Side-chain changes in a minibinder against an N-acetyltransferase domain

We start with a helical minibinder of 92 residues, which lays its third and fourth helices against an N-acetyltransferase domain-containing protein. Every structure and every shift in binding here is computed, not measured.

Here is the target: MKKELTWKVSRFEELTIKELYGILYLRCKVFVLEQNCPYLDTDYKDQKALHLHGYVGDELVAYSRIFKGGDYFDQASIGRVIVAEEHRKYGYGHDLISRAINVIETVLNEKTIVISAQAYLQKFYEAHSFVTTSETYLEDGIPHISMKKE

And here is the starting binder: MSKEKEKKFLKHVKGLAGRDIDSFIEDLKNAKDEDELWDVIAMFAFSLGSPEDQKNFSGLIEIFESYKSADKFIEDLARINKEVLEEEAKKQ

Structure prediction before any mutation:
Amino acid sequence: MKKELTWKVSRFEELTIKELYGILYLRCKVFVLEQNCPYLDTDYKDQKALHLHGYVGDELVAYSRIFKGGDYFDQASIGRVIVAEEHRKYGYGHDLISRAINVIETVLNEKTIVISAQAYLQKFYEAHSFVTTSETYLEDGIPHISMKKE
Amino acid sequence: MSKEKEKKFLKHVKGLAGRDIDSFIEDLKNAKDEDELWDVIAMFAFSLGSPEDQKNFSGLIEIFESYKSADKFIEDLARINKEVLEEEAKKQ
């Protein structure tokens, strides 16, 4: 049964040590271990991001980092999109993206959002009014498309 | 589905055999609408790290997009995955 998530939006310096550890644990678990692709996930860009984190009770279930325009792309952007493996059947991915868009619109007061998306996720992002703005290109041998929401 | 498309389907599922795609298939079966279906697809895709896994999954999604019915795709995926798992069990 789907449970409503409790959401927080935090600047880097507003994260408690416990919250930061939980976020980095989840990112390592998903992006390094599950993906079986070693790379350095912490990239010193977390310090300028807003951190969107969603919980069931004390369990971190969903996470993304958000950049205002100029900090990553010229426009606001969403990255590091995660739903914890045990919770991937409840539509929390759509909830996460909707919440991230709302943060950009209401906290950052920006309307234009740009992402670099894996090409086969086009339909997922189109549900949130993103439109494709580029030809397919390769990132690390994987097809990607640029998408924009206005 | 043509013989060539079924061979591609089987190839991509074999390429993902080292992943627990049973859980993914069950989540697809439980999706109530197209939005939930794409949520399941996207969240599984984000968990794939190796370029080979991502290429195999991209191929599966290309096949999915050639189907008129998501339910038929899910049926075929489940059948093919069962065949792959049975083949892998024979090697033990």

Along helix 3, the binder's D39 hydrogen-bonds to the backbone of target G93 and H94. Its M43 lies against target V83, R88 and G93, and its F46 against V81, L121 and Y125. From helix 4, binder F57, S58 and I61 gather around target Y120. Each trial alters the best design so far, which we call the template.

1. We begin with S23R in helix 2 and A70K in helix 5, where neither original residue keeps hold of the target. If you make both changes, predicted binding goes up. R23 forms a salt bridge with target E85, while K70 finds no lasting partner. The charge pair may help, but this trial cannot divide the credit. Both changes enter the template.

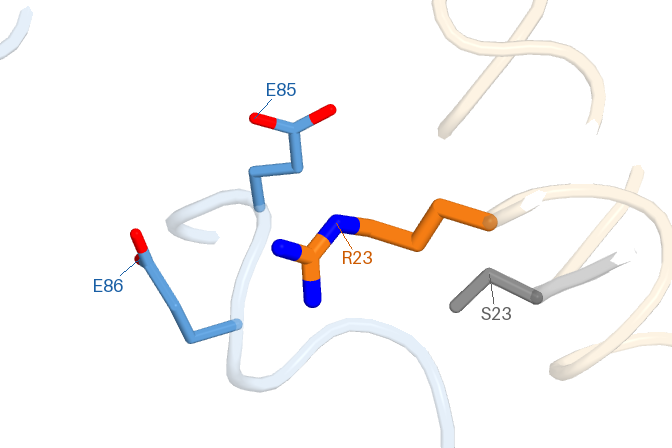
S23R beside target E85 and E86, with the old side chain gray, the new one orange and target residues blue. Each close-up shows one of several predicted models, with close polar atoms joined by dashes; the text counts only contacts that most of the models share.

2. Next, M43E replaces a helix 3 methionine nestled among target V81, V83, R88, G93 and F124. With it applied, binding is predicted to be reduced. The variant cannot be placed reliably, so we can only infer that a charge suits this largely nonpolar site poorly. We keep M43.

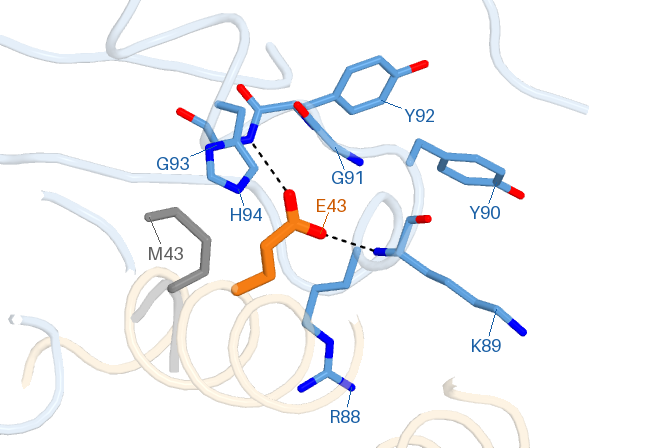
M43E with the target stretch from R88 to H94.

3. G49A adds a methyl group to a loop glycine whose backbone hydrogen-bonds to target Q35. For this variant, modelled binding improves greatly. A49 retains that bond and rests against target F31, Q35 and Y39, although a few contacts elsewhere lapse. A side chain here probably covers aromatic surface that glycine left bare. We carry G49A forward.

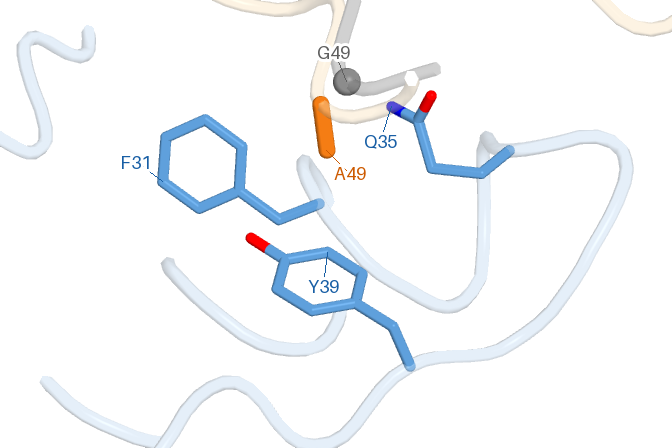
G49A with target F31, Q35 and Y39.

4. Now we try M43E on the updated template, where methionine has the same neighbours as before. It is predicted to be a strongly affinity-reducing change. E43 hydrogen-bonds to the backbone of target K89, Y92 and G93 but gives up V81 and F124, and binder W38 leaves target K123 and F124. The new bonds apparently cannot repay the lost packing and the cost of stripping water from a carboxylate. The template stands.

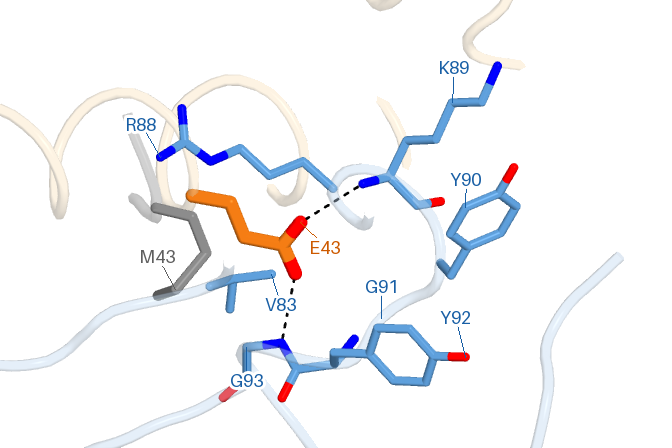
M43E with target V83 and R88 through G93.

5. G15T in helix 1 comes with V40W in helix 3, at positions that only graze target N36 and R88, respectively. If you make this pair, expected binding goes down sharply, and no dependable arrangement of the complex emerges. Tryptophan may crowd the site, or threonine may disturb helix 1. We take neither.

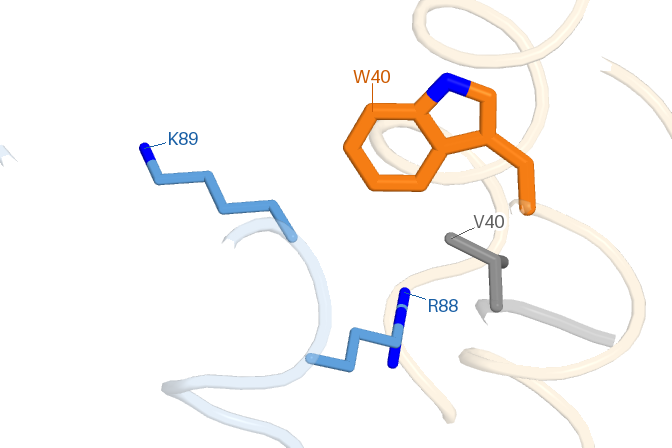
V40W near target R88 and K89.

6. F44V and F46L shrink two helix 3 residues. F44 hardly reaches target R88, whereas F46 presses on V81, L121 and F124. With both applied, computed binding is roughly maintained. L46 holds on to V81 and L121, and binder A42 and A45 now meet L121 too, perhaps offsetting the lost contact with F124. The template is unchanged.

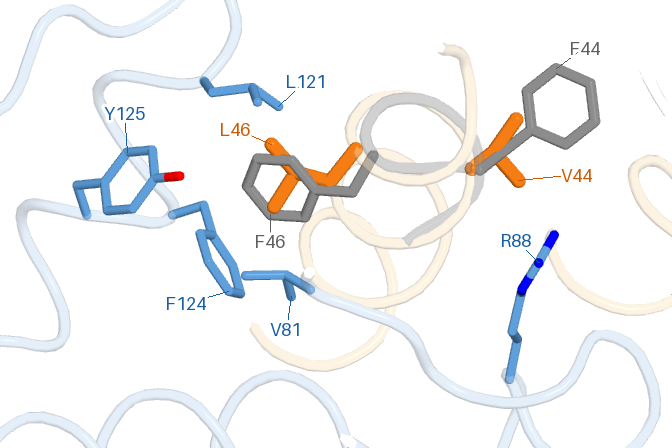
F46L and F44V with target V81, R88, L121, F124 and Y125.

7. Here V40D alters the valine at the fringe of target R88, and F57Y alters a helix 4 ring lying on target Y120. For this variant, predicted binding deteriorates badly. We have no trustworthy structure to read, though aspartate could destabilize helix 3, or the tyrosine hydroxyl could be buried without a partner. Both changes are dropped.

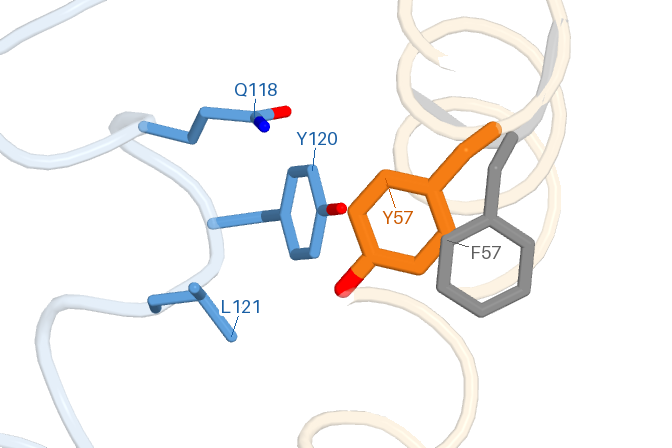
F57Y, laid onto the earlier design's pose, with target Q118, Y120 and L121.

8. K55Q and E65R both fall in helix 4, where K55 lies along target G141 and I142, and E65 skims Y120. In the modelled complex, the pair is strongly affinity-reducing. Q55 keeps I142 and hydrogen-bonds to the backbone of target D140, while R65 remains marginal. Farther off, binder D35 loses its bond to target H94, and binder W38 loses K123 and F124. That suggests a loosening of helix 3, which we cannot pin on either change. We keep the template.

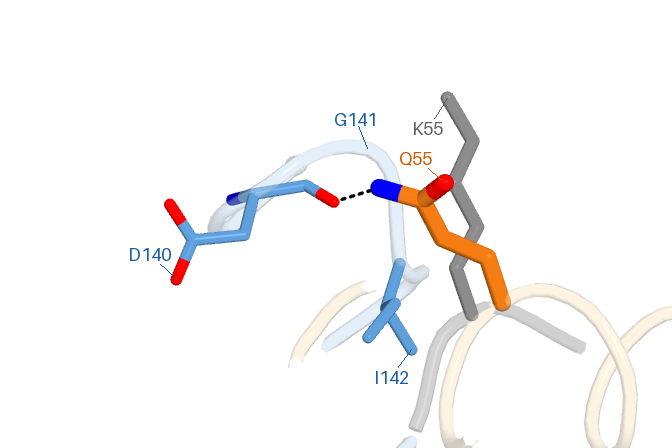
K55Q with target D140, G141 and I142.

9. L10R changes a helix 1 residue with no regular target partner, and G18K a loop residue that brushes target E34 and N36. If you make both, predicted binding stays about where it was. R10 remains unengaged and K18 merely skirts target Q35 and N36, so the added charges seem to find little to do. Neither is kept.

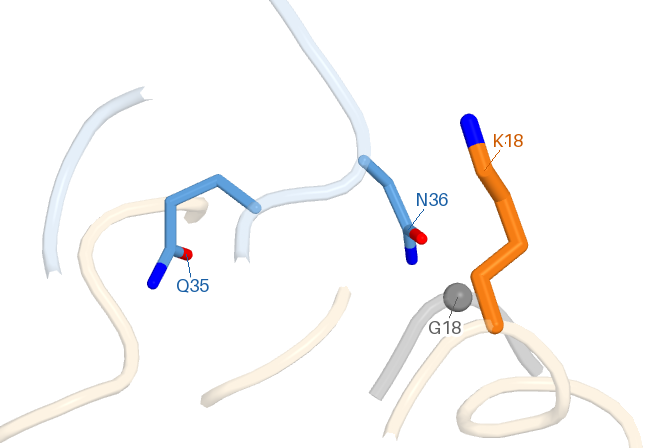
G18K near target Q35 and N36.

10. K70A restores the original alanine in helix 5, removing a lysine that has no persistent contact with the target. With this applied, computed binding is greatly reduced. A70 makes no steady contact either, and binder E34 even gains a salt bridge to target K123, so the contacts do not explain the result. An effect on the binder's fold or overall charge is possible. K70 stays.

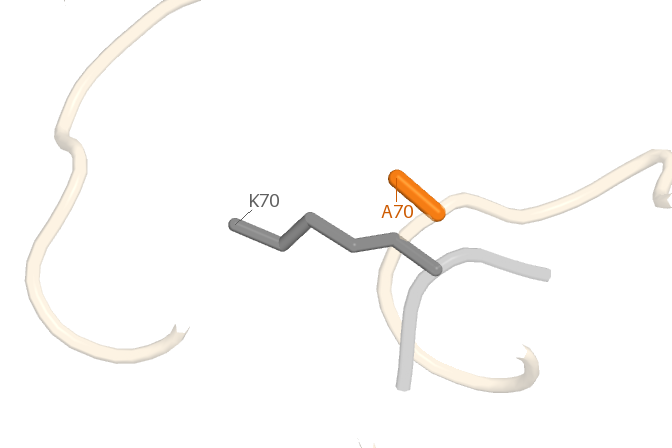
K70A, with no target residue close enough to draw.

11. L48R and A49R put arginines in the loop, where L48 just reaches target Q35 and A49 sits against F31, Q35 and Y39. For this variant, expected binding persists almost unchanged. R48 settles against Q35. R49 keeps both aromatic neighbours and hydrogen-bonds to Y39, but loses the backbone bond to Q35 and approaches the target's positive R80. Gains and costs plausibly cancel, and the template stands.

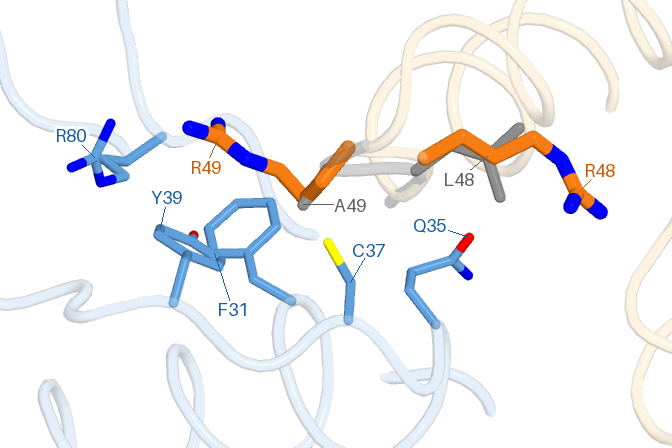
A49R and L48R with target F31, Q35, C37, Y39 and R80.

12. A42V enlarges a helix 3 alanine that faces directly onto target F124. This is computed to be a severely affinity-reducing change, and it leaves the binder's placement uncertain. There is probably too little room for a branched side chain, and valine also favors helices less than alanine does. We keep A42.

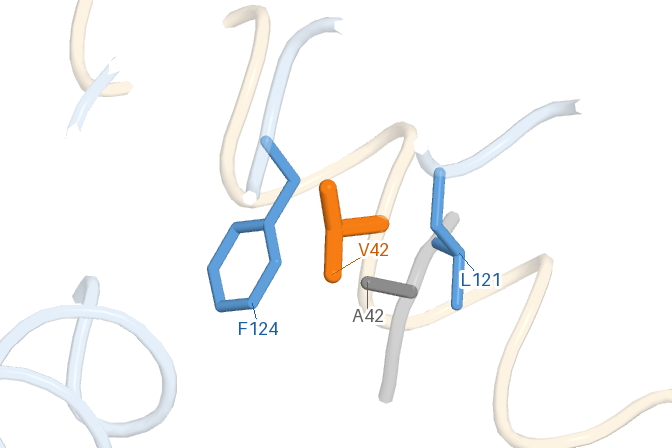
A42V with target L121 and F124.

13. In helix 4 we make D53S and S58Y. D53 lightly touches target Q35 and N36, and S58 rests on Y120. With these applied, modelled binding is essentially maintained. Y58 spreads across target Y120, I142 and P143, while S53 stays peripheral. Broader contact, it seems, need not bring a net benefit, and we adopt neither change.

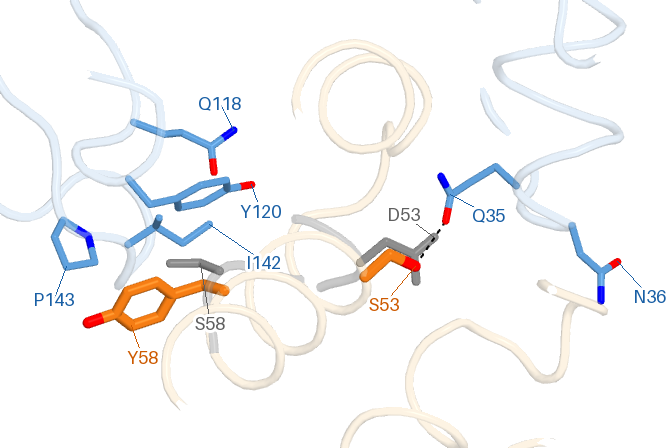
S58Y and D53S with target Q35, N36, Q118, Y120, I142 and P143.

14. A45G removes a helix 3 methyl group lying on target Y120, and P51K replaces a helix 4 proline that scarcely meets I142. If you make the two together, predicted binding goes up. K51 forms a salt bridge with target D140, G45 largely lets go of Y120, and binder R19 and S47 gain hydrogen bonds to target Q35. The charge pair is an appealing explanation, but neither change is tested alone. Both join the template.

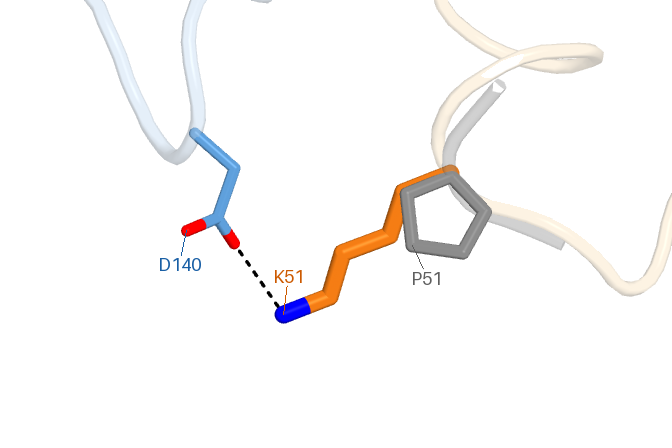
P51K with target D140.

15. F46V shortens the helix 3 residue lying on target V81 and L121, while A49L enlarges the loop residue on F31 and Y39. For this variant, computed binding deteriorates steeply. L49 keeps the aromatic contacts and engages target Q35, but V46 no longer reaches V81. Since leucine at 46 did reach V81 and was tolerated, valine may be too short, although we cannot clear A49L. Both are discarded.

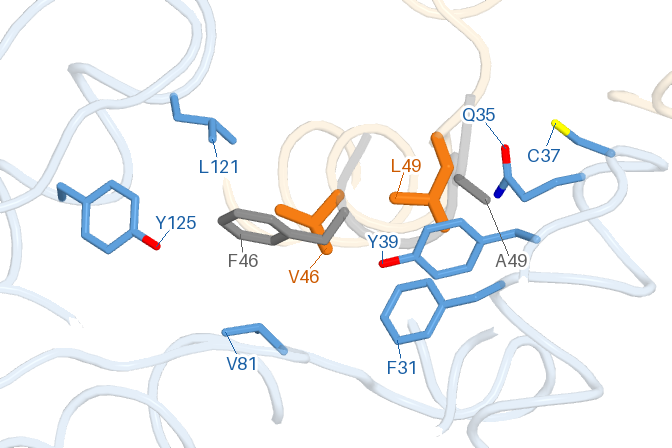
F46V and A49L with target F31, Q35, C37, Y39, V81, L121 and Y125.

Our best design, then, is the template from trial 14. It carries S23R, A45G, G49A, P51K and A70K, and is predicted to bind far better than the start, with a confidently modelled interface.

Here is its sequence: MSKEKEKKFLKHVKGLAGRDIDRFIEDLKNAKDEDELWDVIAMFGFSLASKEDQKNFSGLIEIFESYKSKDKFIEDLARINKEVLEEEAKKQ

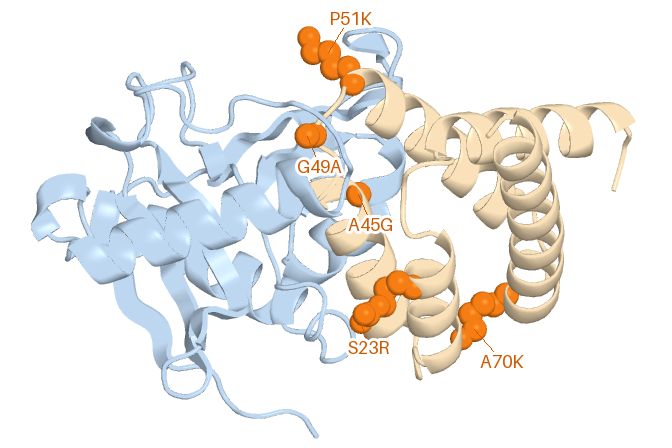
The whole final complex, with the target pale blue, the binder pale orange and side chains that differ from the start as orange spheres.

So what does this target want? The predictions favor a largely nonpolar face on helix 3: a small alanine at 42 against target F124, methionine at 43 among V81, V83 and F124, and a hydrophobic residue at 46 long enough to reach V81. Binder D39 bonds to the target backbone, and binder F57, S58 and I61 surround target Y120, though none is tested alone. The clearest predicted gain comes from alanine at 49, against target F31 and Y39.

Around that core, the favored designs place positive residues at 23 and 51, near target E85 and D140. They retain lysine at 55, along target G141 and I142, and at 70, despite its lack of steady contact. The predictions argue against glutamate at 43, valine at 42 and a return to alanine at 70. More tentatively, because these come from paired changes, they also discourage valine at 46 and tryptophan or aspartate at 40.